Engineer: The target is a putative Se/S carrier protein-like domain-containing protein from Bacillota: MLYYIFFKDTKNGQELYQLMKQNGIKCTIAPTPKTEDHCCGISILFYNIEDKALIEKLILENGIEILKFYEKEKDINPNRMRFC

The starting design is an antibody Fv: VH: EVQLVQSGAEVKKPGESLKISCKGSGYTFTDYYIGWVRQMPGKGLEWMGIIDPLNSVTRYSPSFQGQVTISADKSISTAYLQWSSLKASDTAMYYCARFVLGSPRFDFWGQGTLVTVSS VL: DIQMTQSPSSLSASVGDRVTITCRASQSVGSALNWYQQKPGKAPKLLIYAASRLQSGVPSRFSGSGSGTDFTLTISSLQPEDFATYYCQQLRDYPFTFGQGTKVEVK

The two are predicted to dock like this:
């Protein structure tokens, strides 16, 4: 499973990304999957669902605004992913 | 329209088990957490805990850790609050509420479930 | 745990009065503070979130202010339907504690 965090603006996404990296969470900046109605923003991809509890704590403690968490099955054919 | 519909009132004896439910509709259930709040007769609101229905990860207030179980069945858009052995002190109104993480708030509330535990 | 203390515990007011309720946190919660209204036999209703943002469908006579540790809910001109109990809640860190409530009664 691939786990995404969607944002409306880049400031919140960049701030959370730095906090996640500072806390040793494996993550990367990723394109928002095209199938999302609120796409066209920056996203963070993370890999371990166990990290979600710490990510949630970072969001709350630092006043980070997010749109939502999103879960997607891993796509072994990367040309099938369509981004906005 | 967003709705949280809770199961009906319960009258129980000490030592009995109980599981009450909270069914969400009008939104994507797994996009929001569900929290549980207790209100003892004539008293204020107490936050009991919260669940992410996507992965079933829970957090409890220290006052309720080990006292209740919060769970969810995302396939039927339902969260649960459960006791293995009720006490008279569990007599209260119990609310479920939808939590929005990204702008933290409990924006929609169930109607409440009155639980009465008496010998 | 972050303790939330409301003042006053109760107050008496007349229709048309300006009503002010305060909430103090034991440590900074930034702007992560919400206000709820509860009438007897009913579920709480969200009024204000993020200290000062008005929830959809809530009348504009309700307003919130403050940040850090000191917060205020104001009803600019009290209406008959506003006699209720009001709660603050911090959402900065678990557990998401409530204040003890403020009952607004008919004078």
């Amino acid at each position: 499973m691939l786990y995404y965090i969607f944002f409306k603006d880049t400031k919140n996404g960049q701030e959370l990304y730095q906090l996640m990296k500072q806390n040793g969470i494996k993550c990367t900046i990723a394109p928002t999957p095209k199938t999302e109605d609120h796409c066209c923003g920056i996203s963070i991809l993370f890999y371990n669902i166990e990290d979600k509890a710490l990510i949630e704590k970072l969001i709350l403690e630092n006043g980070i605004e997010i749109l939502k968490f999103y879960e997607k099955e891993k796509d072994i054919n990367p040309n099938r992913m369509r981004f906005c | 329209e967003v709705q949280l519909v809770q199961s009906g009132a319960e009258v129980k004896k000490p030592g009995e088990s109980l599981k009450i439910s909270c069914k969400g509709s009008g939104y994507t259930f797994t996009d929001y957490y569900i929290g549980w709040v207790r209100q003892m007769p004539g008293k204020g609101l107490e936050w009991m805990g919260i669940i992410d229905p996507l992965n079933s990860v829970t957090r409890y207030s220290p006052s309720f850790q080990g006292q209740v179980t919060i769970s969810a069945d995302k396939s039927i858009s339902t969260a649960y609050l459960q006791w293995s052995s009720l006490k008279a002190s569990d007599t209260a109104m119990y609310y479920c509420a939808r939590f929005v993480l990204g702008s933290p708030r409990f924006d929609f509330w169930g109607q409440g479930t009155l639980v009465t535990v008496s010998s | 745990d972050i303790q939330m203390t409301q003042s006053p515990s109760s107050l008496s007011a007349s229709v048309g009065d300006r009503v002010t309720i305060t909430c103090r946190a034991s440590q900074s919660v930034g702007s992560a503070l919400n206000w709820y209204q509860q009438k007897p036999g009913k579920a709480p209703k969200l009024l204000i979130y993020a200290a000062s943002r008005l929830q959809s469908g809530v009348p504009s006579r309700f307003s919130g202010s403050g940040s850090g540790t000191d917060f205020t809910l104001t009803i600019s001109s009290l209406q008959p339907e506003d006699f209720a109990t009001y709660y603050c809640q911090q959402l900065r860190d678990y557990p998401f504690t409530f204040g003890q409530g403020t009952k607004v009664e008919v004078k």

How does it sit?

Analyst: The structures and outcomes here are a model's predictions, plausible but unverified by measurement. HC and LC mark the binder's heavy and light chains, each numbered sequentially.

The Fv sits over a target helix. HC Y33 and LC Y94 hydrogen-bond to target E56, and HC R59 forms a salt bridge with it. HC L101 lies against target E56, I59, L60 and F69, while HC P104, LC Y94 and LC F96 also cover L60. Around this centre, HC D31, HC D52 and LC R53 pair with target K68, K52 and E65, respectively.

Engineer: How does a candidate with LC Y94G fare against the start?

Analyst: It is predicted to fare far worse. The tyrosine bonds to target E56 and rests against E56 and L60. Glycine has no side chain for either job, which probably explains why no reliable pose emerges.

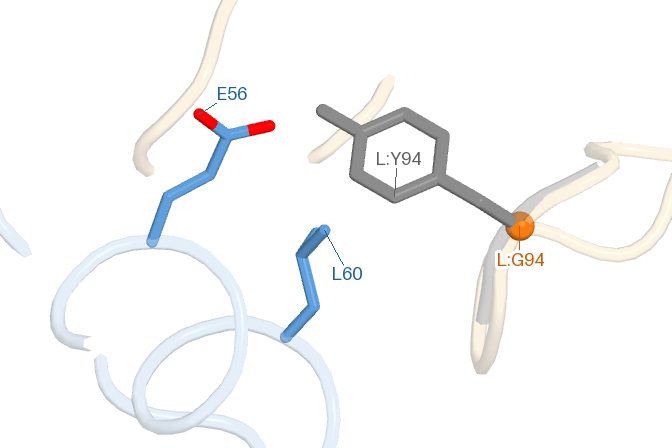
LC Y94G is overlaid on the earlier pose, with the old residue gray, the new one orange, and target E56 and L60 blue. Throughout, dashed lines are the polar contacts of just the one model drawn; the text goes by what most predictions agree on, which may be fewer bonds.

Engineer: Is HC N55D an improvement?

Analyst: Yes, a predicted improvement. The asparagine only grazes target I49 and K52, whereas aspartate contacts both and forms a salt bridge with K52. Adding a complementary charge at nearly the same size seems to help. Elsewhere, HC Y33 and L54 gain contact with target F69, though LC R53 loses its salt bridge. This becomes the working design.

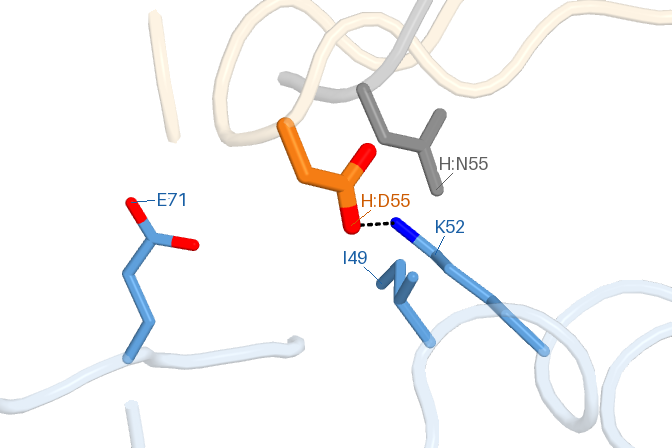
HC N55D is shown with target I49, K52 and E71.

Engineer: Would binding suffer with HC V57A, L101M, G102N and P104V?

Analyst: Yes, predicted binding suffers greatly, and the pose is uncertain. HC V57 touches target I49 and K52, HC L101 and P104 cover the hydrophobic patch around target L60, and HC G102 skims the target's I64 to I66 loop. Reshaping them together may spoil the fit, but no single mutation can be blamed.

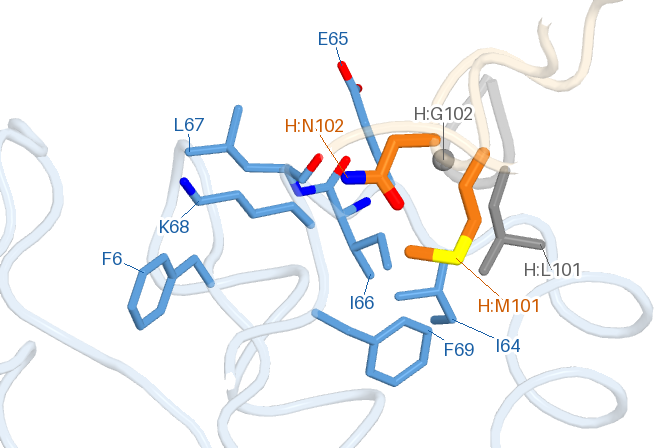
HC L101M and G102N are overlaid on the earlier pose, near target I64 through F69.

Engineer: How do HC T28S and L54Q fare with LC R92Y and Y94S?

Analyst: Far worse in the model, with no dependable placement. HC T28 has no steady contact, but HC L54 lies along target F69 to E71, and LC R92 bonds to the backbone of target E61. Losing LC Y94 is a plausible cause, given the glycine result, though the others may contribute.

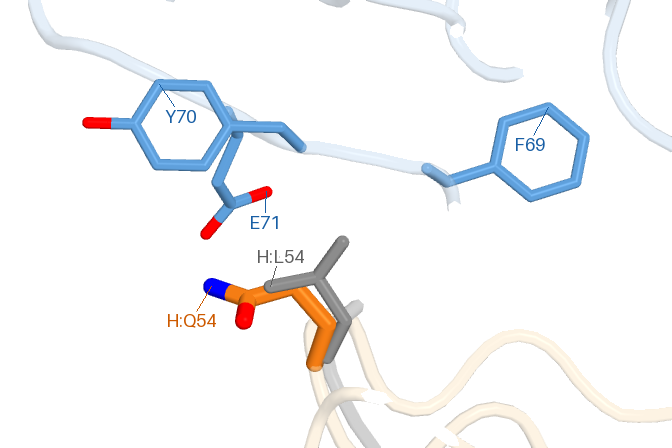
HC L54Q is overlaid on the earlier pose, beside target F69, Y70 and E71.

Engineer: Does HC L101R with LC F96I improve on the working design?

Analyst: No, it's a large predicted step backward, without a settled pose. Arginine would bring charge to where leucine meets target I59, L60, I66 and F69, while isoleucine removes an aromatic ring from beside L60. Either could disrupt that nonpolar patch.

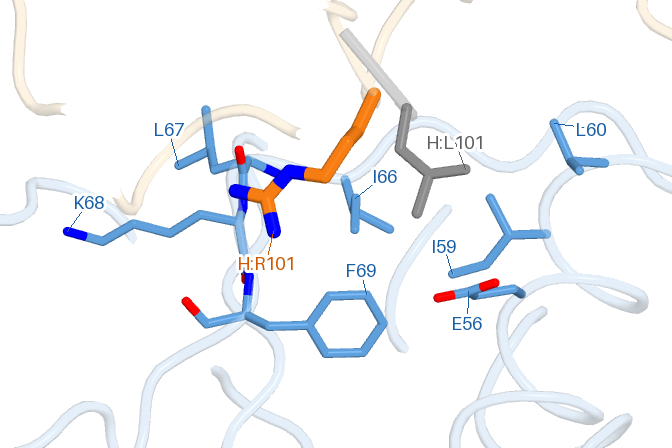
HC L101R is overlaid on the earlier pose, among target I59, L60, I66 and F69.

Engineer: If HC V100D and LC R92F are made, does binding suffer?

Analyst: No, it is expected to improve. LC F92 gives up the backbone hydrogen bond but still lies against target E61, and LC Y94 regains packing against target E56. HC position 100 has no steady contact before or after. The contacts don't clearly explain the gain, and both mutations join the working design.

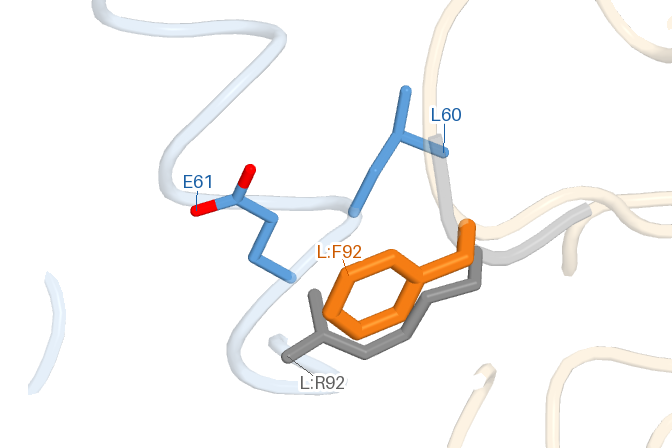
LC R92F appears beside target L60 and E61.

Engineer: How does the candidate with HC Y33R and F99L compare?

Analyst: It fares far worse in the prediction. Arginine replaces tyrosine's hydrogen bond to target E56 with a salt bridge, but sits near the target's positive K52, and HC R59 loses its own bridge to E56. HC F99L also drops a faint contact with target L60. The new charge may cost its neighbours more than it adds.

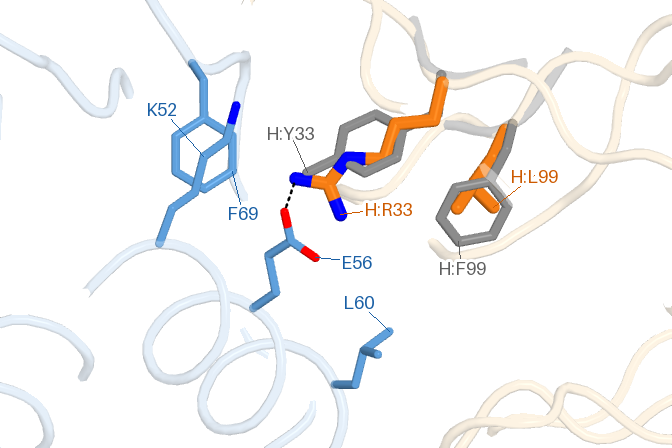
HC Y33R and F99L are shown with target K52, E56, L60 and F69.

Engineer: Is HC L101I with LC F96R an improvement?

Analyst: No, the model shows a major setback and no trustworthy pose. Isoleucine stays hydrophobic but branches closer to the backbone than leucine, and arginine puts a charge where phenylalanine meets target L60. Shape, charge or both could be responsible.

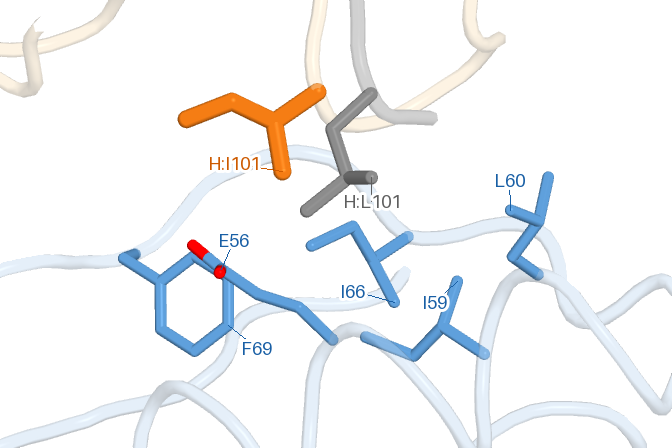
HC L101I is drawn with target I59, L60, I66 and F69.

Engineer: Would HC D55N, L101R and G102P with LC F92L hurt binding?

Analyst: Yes, predicted binding suffers badly, with the placement unresolved. The mutations remove the charge paired with target K52, the leucine on the hydrophobic patch and the ring against target E61. Proline may also constrain the binder's loop, but these effects can't be separated.

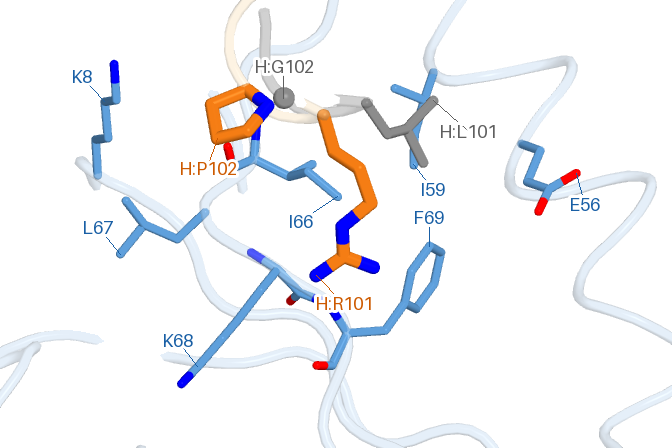
HC L101R and G102P are overlaid on the earlier pose, near target I59, I66 and F69.

Engineer: How does LC Y94L fare alone?

Analyst: It is predicted to fare worse. Leucine keeps neither the hydrogen bond to target E56 nor steady contact with E56 or L60. Hydrophobicity alone seems insufficient here, where tyrosine offers both reach and a hydroxyl.

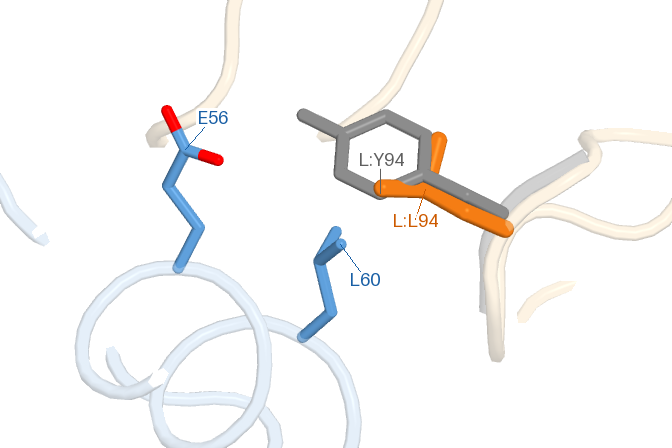
LC Y94L appears with target E56 and L60.

Engineer: Does HC D55Q with LC Y94R improve matters?

Analyst: No, it's a computed step backward. Glutamine still touches target I49 and K52 and bonds to target E71, but loses the K52 salt bridge. Arginine pairs with target E56 yet gives up tyrosine's packing, and HC L54 loses target F69 and Y70. The new polar contacts apparently don't repay those losses.

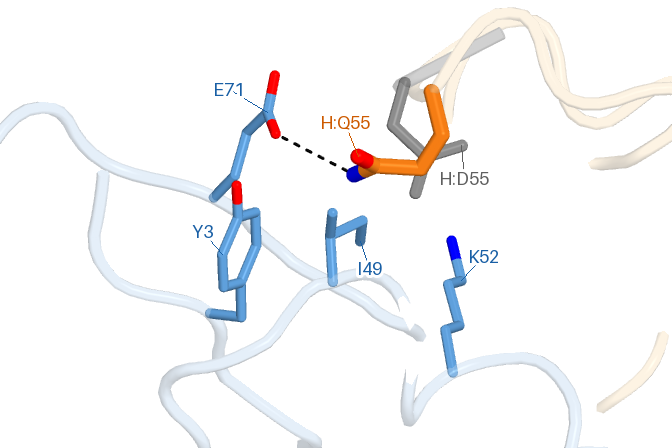
HC D55Q is shown with target I49, K52 and E71.

Engineer: Would binding suffer from HC L101N with LC L91H, F92D and Y94E?

Analyst: Yes, severely, according to the model, which finds no convincing pose. Polar residues replace HC L101 on the hydrophobic patch and LC L91 at its edge. Acids replace the rings facing target E61 and E56, so repulsion probably compounds the lost packing.

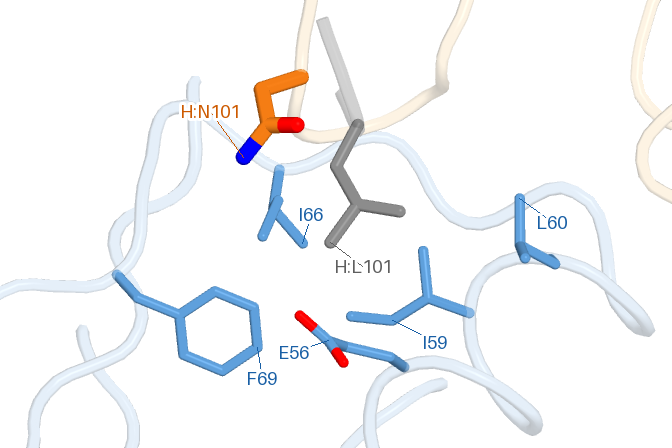
HC L101N is drawn among target I59, L60, I66 and F69.

Engineer: How do HC D31Y and D55T fare?

Analyst: Worse, by prediction. Tyrosine lies along target K68, F69 and Y70, and threonine keeps contact with target I49 and K52, but the salt bridges from both positions disappear. HC L54 also shifts from target F69 and Y70 to I49 and K52. Packing seems a poor substitute for charge pairing here.

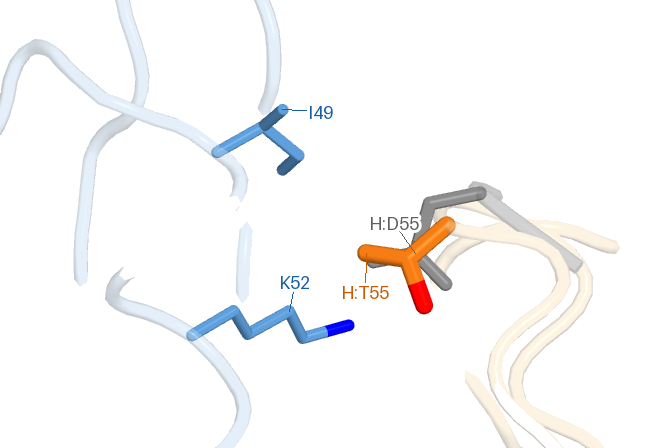
HC D55T appears with target I49 and K52, the old binder overlaid on the new pose.

Engineer: Is HC T58A with S103K an improvement?

Analyst: Yes, a modelled improvement. Neither original residue touches the target steadily, nor does the alanine. The lysine just reaches target E65, while HC V57 loses target I49 and K52. Attraction to E65 might help, but so faint a contact is a weak explanation. The working design takes both mutations.

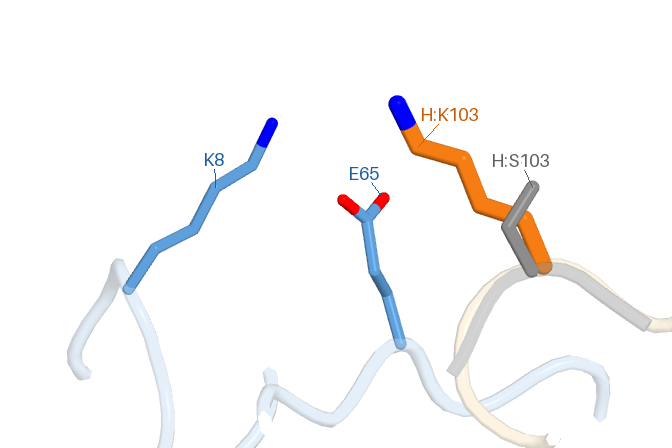
HC S103K is shown with target K8 and E65.

Engineer: With HC D31S and Y33F plus LC F92E and F96L, would binding suffer?

Analyst: Yes, it is expected to suffer heavily, and no pose is reliable. The HC mutations remove the charge that pairs with target K68 and the hydroxyl that bonds to target E56. The LC mutations put an acid by target E61 and take a ring off target L60. Any of these could contribute.

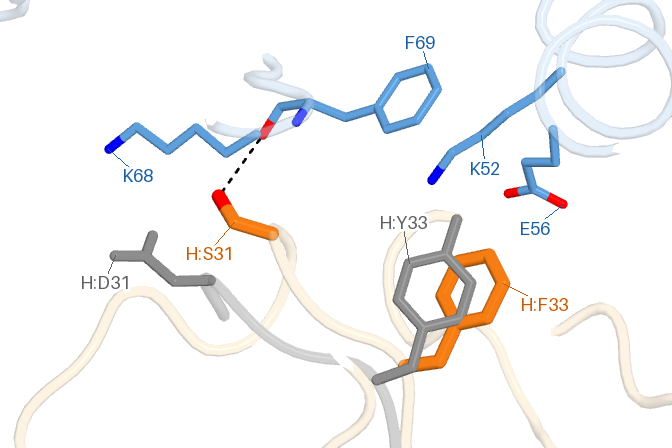
HC Y33F and D31S appear with target K52, E56, K68 and F69.

Engineer: How does HC D52Y fare with LC V29I, G30R and D93T?

Analyst: It is predicted to fare better. HC Y52 trades a salt bridge with target K52 for packing against target F69 and a hydrogen bond to its backbone, while HC D55 still pairs with K52. LC D93T loses a bridge to target K57 but replaces a like-charge encounter with target E61 by a hydrogen bond and packing. LC R30 brushes target E61 and N62, and LC I29 makes no steady contact. The two trades plausibly help, though neither is isolated. All four mutations are kept.

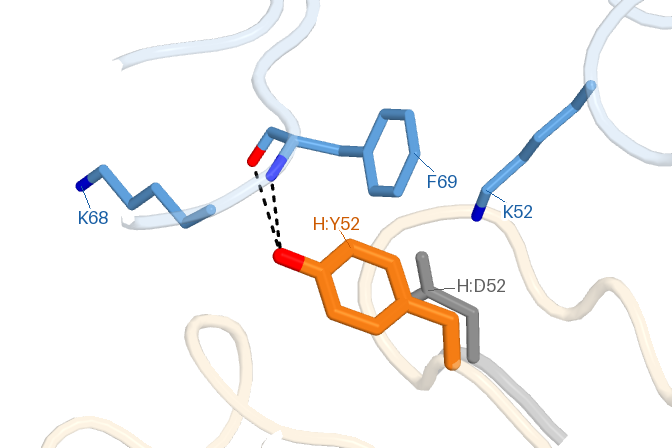
HC D52Y is drawn with target K52, K68 and F69.

Engineer: Which design is best overall?

Analyst: That one, predicted to be far better than the start. It carries HC D52Y, N55D, T58A, V100D and S103K, with LC V29I, G30R, R92F and D93T, and its interface is modelled with confidence.

Its sequence is: VH: EVQLVQSGAEVKKPGESLKISCKGSGYTFTDYYIGWVRQMPGKGLEWMGIIYPLDSVARYSPSFQGQVTISADKSISTAYLQWSSLKASDTAMYYCARFDLGKPRFDFWGQGTLVTVSS VL: DIQMTQSPSSLSASVGDRVTITCRASQSIRSALNWYQQKPGKAPKLLIYAASRLQSGVPSRFSGSGSGTDFTLTISSLQPEDFATYYCQQLFTYPFTFGQGTKVEVK

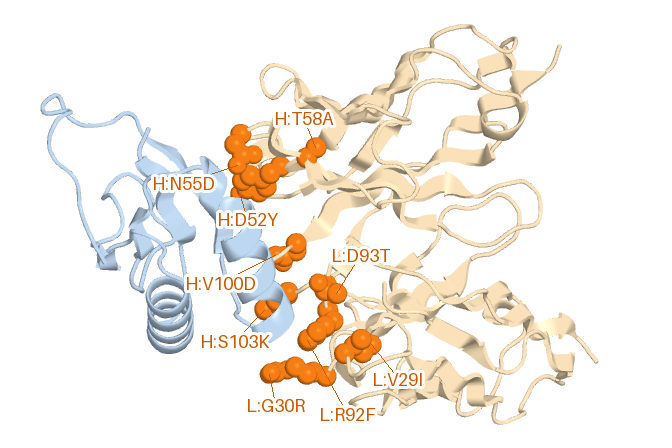
The final complex has the target in pale blue and the binder in pale orange, with side chains that differ from the start as orange spheres.

Engineer: What does this target want from a binder?

Analyst: The predictions favor a nonpolar centre, with HC L101 on target I59, L60 and F69, and HC P104 and LC F96 against L60. They favor surrounding target E56 with HC Y33, HC R59 and LC Y94, and meeting target K52 and K68 with acids at HC 55 and 31. Single mutations support LC Y94 and HC D55 directly. With less certainty, the predictions also favor tyrosine at HC 52 against target F69, lysine at HC 103 near target E65, and a ring at LC 92 with a neutral hydrogen-bond donor at LC 93 beside target E61.

They argue against replacing LC Y94, putting charge on the hydrophobic patch or reshaping the side chains that cover it, facing target E56 or E61 with acids, and adding positive charge beside target K52.